# Substitutions in an antibody Fv against a phytanoyl-CoA dioxygenase family protein

The surface covered by the binder had two parts. One was a stretch of loops and short strands rich in aspartate, glycine and proline. The other was a neighbouring helix presenting a tryptophan, a glutamate and an arginine. The target was a phytanoyl-CoA dioxygenase family protein from Actinomycetes, and the binder was an antibody Fv, made of paired heavy-chain and light-chain variable domains.

Target sequence: MSEPEFTDSAGTPALRAAYDALVGPGRWRPRIGMGSFPIRFPHTGAPGDDGWHVEASFAGPDDGPRLSVRSRGRALLLLVLYTDVGPDDAPTLLRPGSHHEVARLLAPHGDDGADWAELCRRAVPATAHLPEVAATGRAGDVYLVHPFVVHRAQPMGAGARGPRIIAQPPLEPAREHAFDLDDPRSPAERVVCEALGR

Starting design: VH: QLQLQESGPGLVKPSETLTLTCTVSGGSISEGYDAWVWIRQPPGKGLEWIGHIHFFGFSHYNPSLKSRVTVSVDTSKNQFSLKLNSVAATDTALYYCARQGRLDGHRAFDIWGQGTLVTVSS VL: QSALTQPASVSGSPGQSITISCTGTSSILGERTVVSWYQQHPGKAPELMIYKNSKRASGVSDRFSGSKSGNTASLTISGLQAEDEADYYCSSRAGMFTWVFGGGTKLTVL

Modelled complex:
Amino acid sequence: MSEPEFTDSAGTPALRAAYDALVGPGRWRPRIGMGSFPIRFPHTGAPGDDGWHVEASFAGPDDGPRLSVRSRGRALLLLVLYTDVGPDDAPTLLRPGSHHEVARLLAPHGDDGADWAELCRRAVPATAHLPEVAATGRAGDVYLVHPFVVHRAQPMGAGARGPRIIAQPPLEPAREHAFDLDDPRSPAERVVCEALGR
Amino acid sequence: QLQLQESGPGLVKPSETLTLTCTVSGGSISEGYDAWVWIRQPPGKGLEWIGHIHFFGFSHYNPSLKSRVTVSVDTSKNQFSLKLNSVAATDTALYYCARQGRLDGHRAFDIWGQGTLVTVSS
Amino acid sequence: QSALTQPASVSGSPGQSITISCTGTSSILGERTVVSWYQQHPGKAPELMIYKNSKRASGVSDRFSGSKSGNTASLTISGLQAEDEADYYCSSRAGMFTWVFGGGTKLTVL
């Protein structure tokens, strides 16, 4: 959805300051739209796009989904809450720290990147030991997530009282590749360099 | 030799849920990088991609059907399934399961089941 | 209505060559998008004939060839035989994670 109130929720002064802090001033682009809005209802079954995964960020030679160690096309994954999201309201599940293993799995593929399904086949089991965090919060909250974090959707719980509305747009990099691994200047870049022993 | 076989009811009443299962033999759903696919064909009409699922449980759907469809995998039984809610006469079709394999780095539907006819009628 | 447009029917005589087209928009069959082709005989499941625009699937006769130029993919059948009489479908990605089929072309061998 691109209604002004939805678009403006990702561009507040506080969020722009956070983008500068995590990615760097001048290293990201303002959003024009918010992408998809996954909606869940209290009585629903499985949502269909379930499963642990990493977010693809660009299309490869066959237009198939890929991601790369310099994060072509994605500076951050944003998770914007438009409704209050409690434990039964299908919060997104995240595996904090999983971005380290994803970076290591991506490194051999260089800038051409890895096929998304092949990457997920390796990354999901390799990060299964990590703790999970549910992205709960109030309407208006925004999670700023590293682009390599393994995450999943889940169904609404039995105690849910209303629909869940979120958006999961990318923060777009100012350049084709979000990360400069030879001269890392931002926390988002530095955690990747640390994972690779650079 | 990898083989796919659809199973499920041939008749479903309007507004009910259609459930079909595809049994994979001669290979494992959990090995490799393939996706497992449902495709349908209304009588006398063309093929329509419904959706697919990877063995790690992540699926994608035809946008026109997304609100009503779920594809799931059961690796312990080497099966994947289609669930289509709130069926209508327009959901009457031959339903195929297929493998979406990787051929020279690109995906194509390289192995198909024989298809199973589902009629939606009261 | 499909985002990939095929003629409803084509016909040819034994021994001739025929071509079946599959036309999309630049977003469906743009420069980097690839096409696969499927043959379906009456009462049978489809079979993969061509993938990656021009590569023949295992066991497919070299009478079948594929190409793509601009927004149009083509399947050419040379030395037409009675057994080639079937429905033919093209397919490509409709998005990063989704696929679409053309409407299908019935080939009649006269």

Residues were numbered sequentially along each chain, rather than by an antibody convention. Among the binder's complementarity-determining regions (CDRs), those of the heavy chain mainly covered target Gly48 to His53 and Asp115 to Arg121, while those of the light chain met target Ala59 to Pro65.

All structures and binding effects came from computation, and none from experiment. Each variant was made from, and compared with, the best design up to that point, called the baseline.

## 1. Light-chain p.Arg32His

In CDR-L1, histidine replaced an arginine that hydrogen-bonded to the backbone of target Ala59 and Gly60. The variant ranked lower than the starting design. Its binding geometry could not be modelled reliably, but histidine may have been too short to reach the same backbone groups.

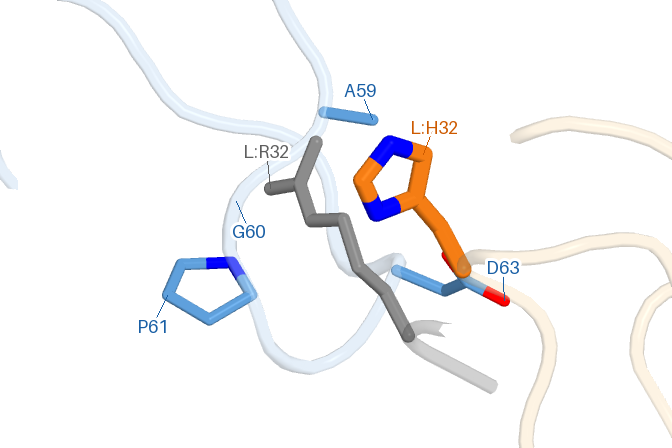
Light-chain p.Arg32His, with the old side chain in gray, the new one in orange, and target Ala59, Gly60, Pro61 and Asp63 in blue. Each close-up shows one of several predicted models, with close polar atoms joined by dashes; the text goes by what most predictions agree on, which may be fewer bonds.

## 2. Light-chain p.Arg93Leu

Light-chain Arg93, in CDR-L3, formed a salt bridge with target Asp62, hydrogen-bonded to that residue's backbone and lay against Asp63 and Gly64. With leucine in its place, predicted affinity fell sharply. No dependable structure emerged. Leucine offers neither a charge nor a side-chain hydrogen-bond donor, which probably made it a poor partner for this acidic stretch.

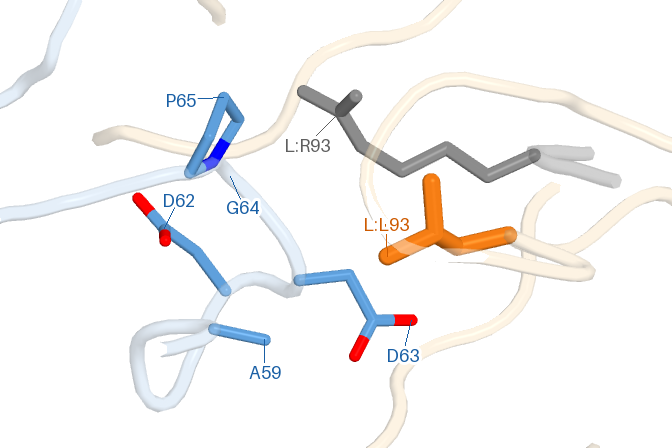
Light-chain p.Arg93Leu beside target Ala59 and Asp62 to Pro65.

## 3. Light-chain p.Thr33Asn

Asparagine replaced the CDR-L1 threonine that hydrogen-bonded to target Asp63. The substitution was predicted to weaken binding, and the new contacts remained uncertain. Because asparagine can also form hydrogen bonds, polarity alone seemed insufficient here, and threonine's compact shape may have mattered.

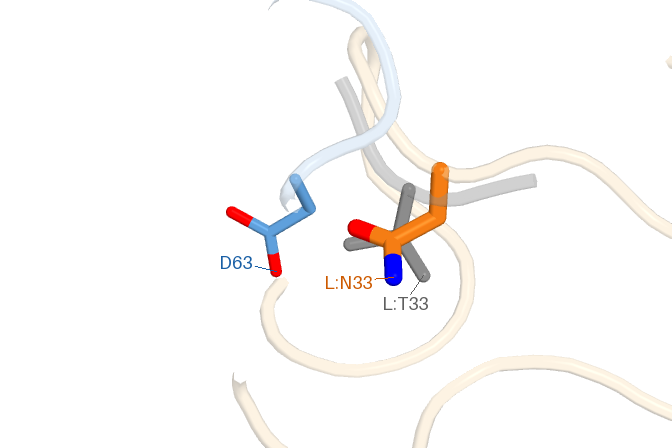
Light-chain p.Thr33Asn with target Asp63.

## 4. Light-chain p.Arg93Ser

Serine was placed at light-chain position 93, where arginine engaged both the side chain and backbone of target Asp62 and touched Asp63 and Gly64. This variant ranked far lower and could not be positioned on the target with confidence. As a small polar residue and a hydrophobic one had both fared badly, arginine's charge and reach were the likely missing features.

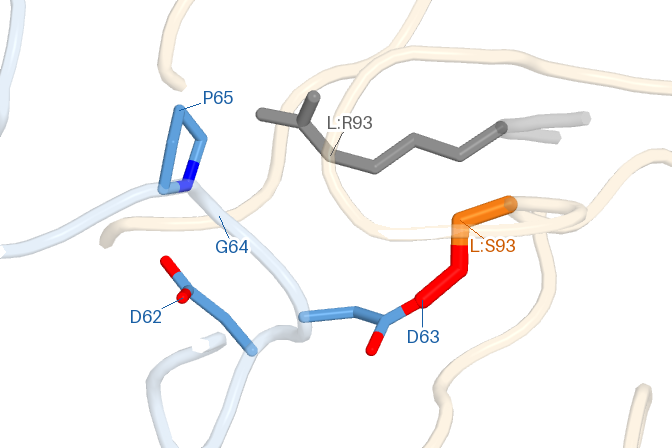
Light-chain p.Arg93Ser near target Asp62, Asp63, Gly64 and Pro65.

## 5. Light-chain p.Arg32Ser

Light-chain Arg32, the hydrogen-bond partner of the target backbone at Ala59 and Gly60, was shortened to serine. Predicted affinity fell steeply, a larger loss than with histidine. The complex was too uncertain to interpret, although the trend suggested that this position needed enough length or bulk to meet the target.

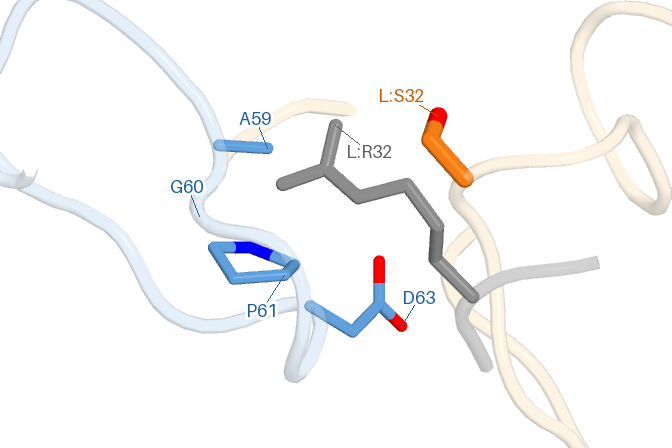
Light-chain p.Arg32Ser alongside target Ala59, Gly60, Pro61 and Asp63.

## 6. Heavy-chain p.Phe56Trp

In CDR-H2, tryptophan replaced a phenylalanine that rested against Trp116, Cys120 and Arg121 of the target helix. The variant ranked lower, and its contacts could not be assigned reliably. Aromatic character was preserved, so the likelier difficulty was fitting a double ring into a site that accommodated a single one.

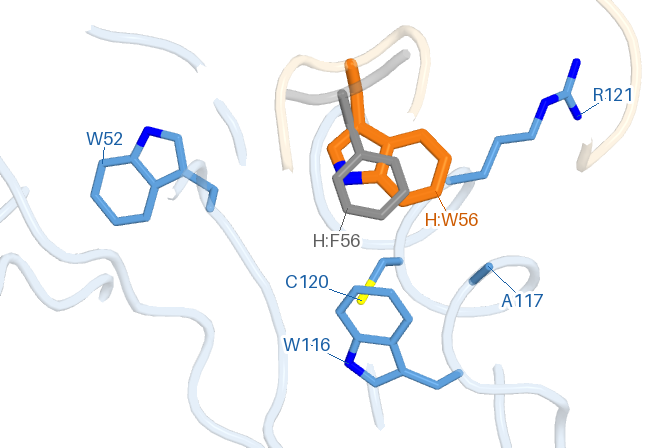
Heavy-chain p.Phe56Trp among target Trp52, Trp116, Ala117, Cys120 and Arg121.

## 7. Heavy-chain p.His106Gln

Heavy-chain His106, in CDR-H3, lay against target Asp62 and was changed to glutamine. Predicted affinity was essentially unchanged, and the starting design remained the baseline. Glutamine only grazed Asp62, suggesting that the histidine contact had contributed little.

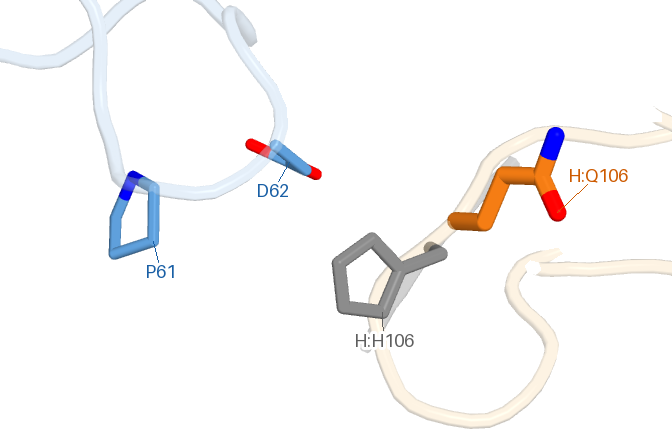
Heavy-chain p.His106Gln beside target Pro61 and Asp62.

## 8. Heavy-chain p.Tyr33Asp

Aspartate replaced the CDR-H1 tyrosine that leaned on target Glu118 and Arg121. The substitution was predicted to strengthen binding, and this variant became the baseline.

The aspartate still touched Glu118, but its negative charge sat close to those of target Asp115 and Glu118, which would normally be unfavorable. Its own contacts therefore did not explain the gain. Elsewhere, heavy-chain Phe56 acquired a contact with target Val124, so removing the bulky tyrosine may have let the heavy chain settle differently along the helix.

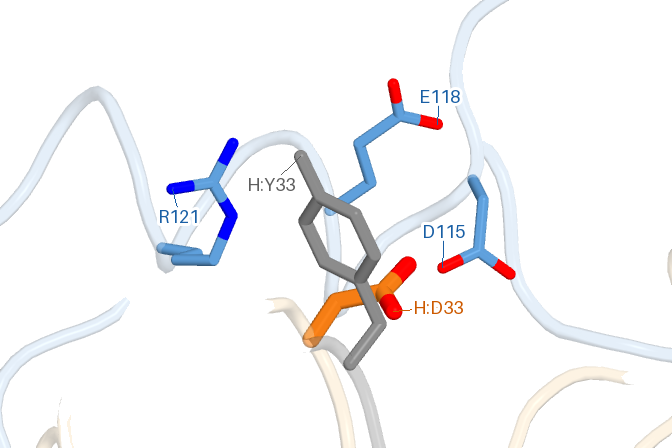
Heavy-chain p.Tyr33Asp with target Asp115, Glu118 and Arg121.

## 9. Heavy-chain p.Tyr61Thr

On the new baseline, threonine replaced the CDR-H2 tyrosine that contacted target Gly48. The variant ranked about the same and was not kept. Threonine made no consistent contact with the target, and the backbone hydrogen bond from heavy-chain Gly32 to target Arg121 also disappeared. Neither lost interaction appeared to be essential.

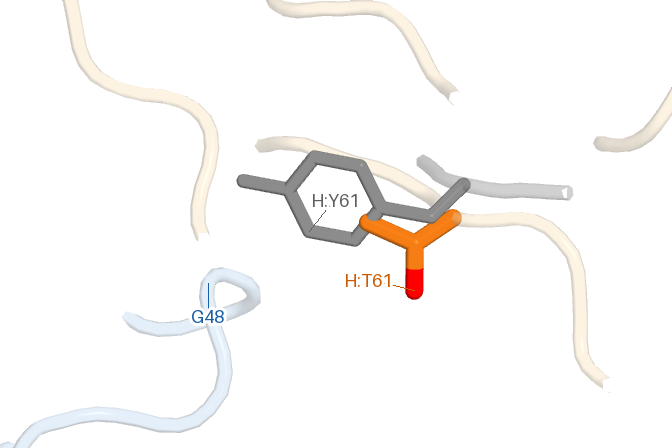
Heavy-chain p.Tyr61Thr near target Gly48.

## 10. Heavy-chain p.Phe58Trp

Heavy-chain Phe58, in CDR-H2, spanned both parts of the target surface, touching Asp49, Gly51 and His53 in the loop and Trp116 in the helix. Enlarging it to tryptophan was predicted to weaken binding greatly. No trustworthy arrangement of the complex was obtained. The space between loop and helix plausibly had too little room for the larger ring system.

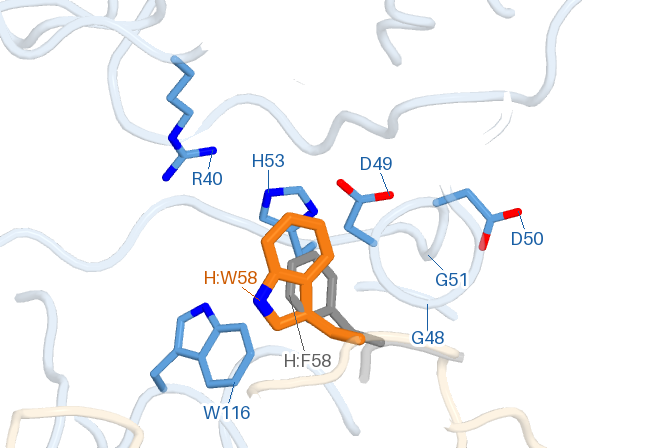
Heavy-chain p.Phe58Trp among target residues including Asp49, Gly51, His53 and Trp116.

## 11. Light-chain p.Thr33Val

Valine replaced light-chain Thr33, exchanging the hydroxyl that hydrogen-bonded to target Asp63 for a methyl group. Predicted affinity held roughly steady, and the baseline kept its threonine.

Valine sat against Asp63 without the hydrogen bond, while heavy-chain Phe56 lost its contact with target Val124. Together with the lower rank of asparagine on the earlier baseline, this suggested that a small, beta-branched shape mattered more than hydrogen bonding at this position.

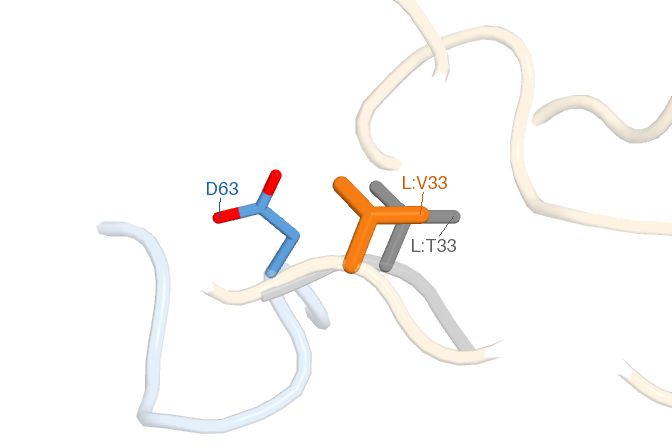
Light-chain p.Thr33Val beside target Asp63.

## 12. Light-chain p.Met96Trp

In CDR-L3, a methionine touching target Ala59 and Pro65 was exchanged for tryptophan. Predicted affinity rose, and the substitution was carried forward with heavy-chain p.Tyr33Asp.

Tryptophan kept the Pro65 contact and extended across target Ala56, Ser57 and Phe58. Its broad, rigid ring probably covered this patch more fully than the slender methionine had. That apparently outweighed two losses elsewhere: the backbone hydrogen bond between heavy-chain Gly32 and target Arg121, and the packing of heavy-chain Arg102 against target Asp115.

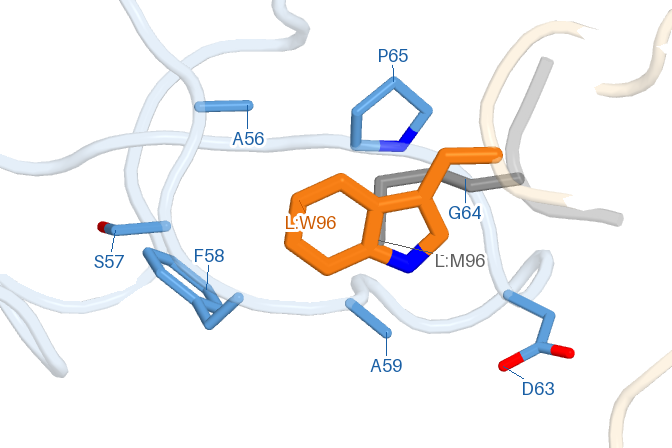
Light-chain p.Met96Trp with target Ala56 to Ala59 and Asp63 to Pro65.

## 13. Light-chain p.Arg32His

Histidine was tried again at light-chain position 32, where the baseline's arginine now rested against target Asp63 instead of bonding to the backbone of Ala59 and Gly60. The variant again ranked lower.

Histidine made only glancing contact with target Pro61, Asp62 and Asp63, consistent with insufficient reach. In the heavy chain, Arg102 regained its packing against target Asp115, and Asp33 lost a contact with target Ala117. The preference for arginine thus outlasted its original hydrogen bonds.

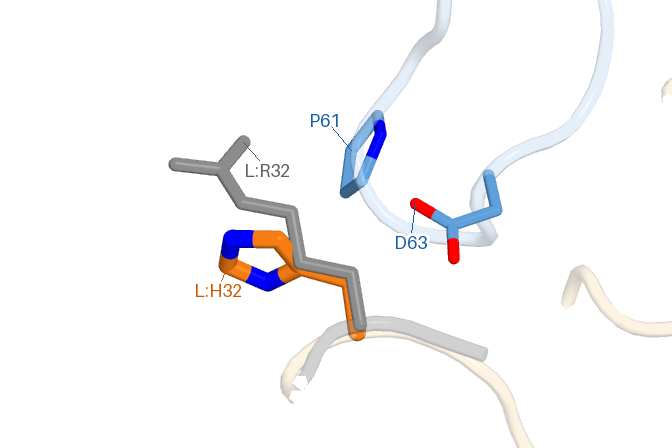
Light-chain p.Arg32His near target Pro61 and Asp63.

## 14. Light-chain p.Phe97Val

Valine replaced the CDR-L3 phenylalanine that bridged target Pro65 and Trp116. A large fall in predicted affinity followed.

Valine scarcely reached Pro65 and no longer met Trp116, so the ring was probably needed to fill the hydrophobic space between them. Heavy-chain contacts also shifted. Asp33 parted from target Ala117 and Ser59 lost its hydrogen bond to the backbone of target Gly48, while heavy-chain Phe56 and Lys66 gained contacts with those two target residues, respectively.

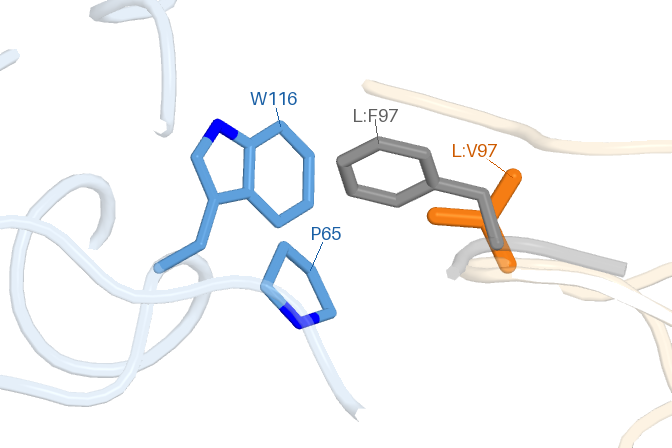
Light-chain p.Phe97Val alongside target Pro65 and Trp116.

## 15. Heavy-chain p.His60Ser

Heavy-chain His60, one of several CDR-H2 residues lying against target Trp116, was reduced to serine. The variant ranked far higher and became the baseline.

Serine itself only brushed target Asp49, but other contacts changed. The adjacent heavy-chain Ser59 exchanged its hydrogen bond to the backbone of target Gly48 for a backbone-to-backbone bond with target Asp50. Heavy-chain Arg102 gained a salt bridge with target Asp62, and light-chain Trp96 reached target Gly64. The histidine may have crowded the interface, with its removal allowing both chains to fit better.

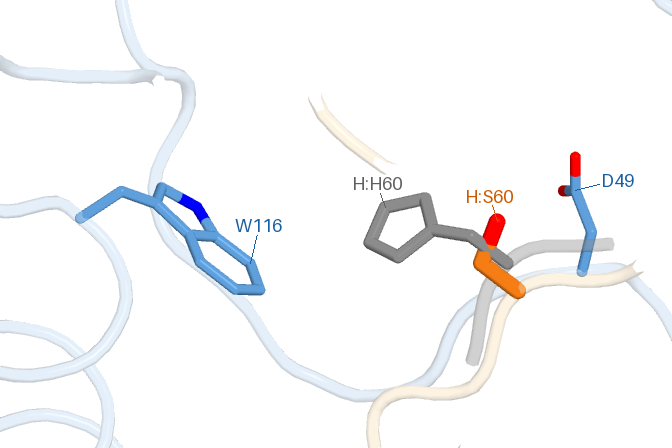
Heavy-chain p.His60Ser with target Asp49 and Trp116.

## 16. Heavy-chain p.Phe55Asp

Aspartate replaced the CDR-H2 phenylalanine that lay along target Arg121. No appreciable change in binding was predicted, and the substitution was not retained.

Aspartate maintained the contact and added a salt bridge to Arg121. In the heavy chain, Gly32 also recovered its backbone hydrogen bond to that arginine, Phe56 met target Ala117, and Asp33 shifted from target Ala117 to Glu118. The cost of stripping water from the charges and losing the ring may have cancelled the benefit of the ion pair.

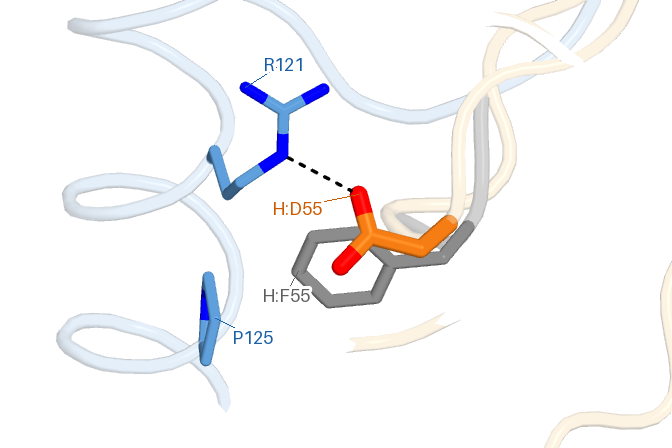
Heavy-chain p.Phe55Asp beside target Arg121 and Pro125.

## 17. Light-chain p.Arg93Leu

Leucine was tried again in place of light-chain Arg93, which still formed a salt bridge with target Asp62 and contacted Asp63 and Gly64. Predicted affinity fell, and the baseline stood.

Leucine made only marginal contact with these residues, supporting the inferred need for a long, positive side chain. Heavy-chain Arg102 also lost its salt bridge to Asp62, instead pairing with target Glu118 and lying against Asp115, while heavy-chain Asp33 gained contact with Glu118. Target Asp62 was thus deprived of both its arginine partners.

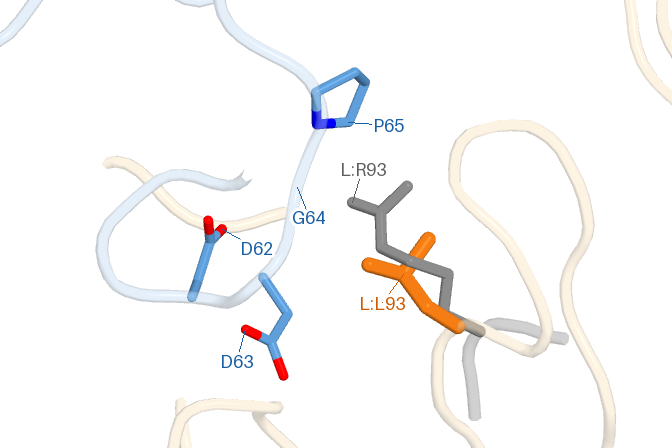
Light-chain p.Arg93Leu near target Asp62, Asp63, Gly64 and Pro65.

## The final design and the target's preferences

Variant 15 was the best design overall, ranking far higher than the start, with a confidently predicted interface. It combined heavy-chain p.Tyr33Asp and p.His60Ser with light-chain p.Met96Trp.

Final design: VH: QLQLQESGPGLVKPSETLTLTCTVSGGSISEGDDAWVWIRQPPGKGLEWIGHIHFFGFSSYNPSLKSRVTVSVDTSKNQFSLKLNSVAATDTALYYCARQGRLDGHRAFDIWGQGTLVTVSS VL: QSALTQPASVSGSPGQSITISCTGTSSILGERTVVSWYQQHPGKAPELMIYKNSKRASGVSDRFSGSKSGNTASLTISGLQAEDEADYYCSSRAGWFTWVFGGGTKLTVL

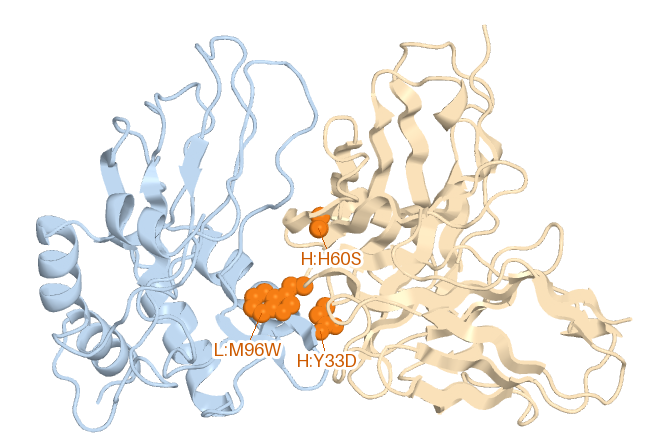
The final complex, with the target in pale blue, the binder in pale orange and the side chains that differ from the start as orange spheres.

The predictions favored an aromatic core around target Trp116, built from phenylalanines at heavy-chain positions 56 and 58 and light-chain position 97. Size appeared important, since enlarging either heavy-chain ring or shrinking the light-chain residue to valine was penalized. Tryptophan was favored at light-chain position 96, where it could spread over target Ala56 to Ala59, Gly64 and Pro65.

At the acidic stretch around target Asp62 and Asp63, the predictions favored long, positive arginines at light-chain positions 32 and 93 over every shorter replacement tried. Light-chain position 33 accepted threonine or valine, whereas asparagine ranked lower.

Smaller side chains were preferred at two heavy-chain sites, serine at 60 and aspartate at 33, possibly through their effects on other contacts. Heavy-chain positions 55, 61 and 106 each tolerated the one alternative tried, and even an added salt bridge brought no predicted gain. Overall, the predictions favored preserving the core phenylalanines and light-chain arginines while avoiding excess bulk in CDR-H2 near target Trp116.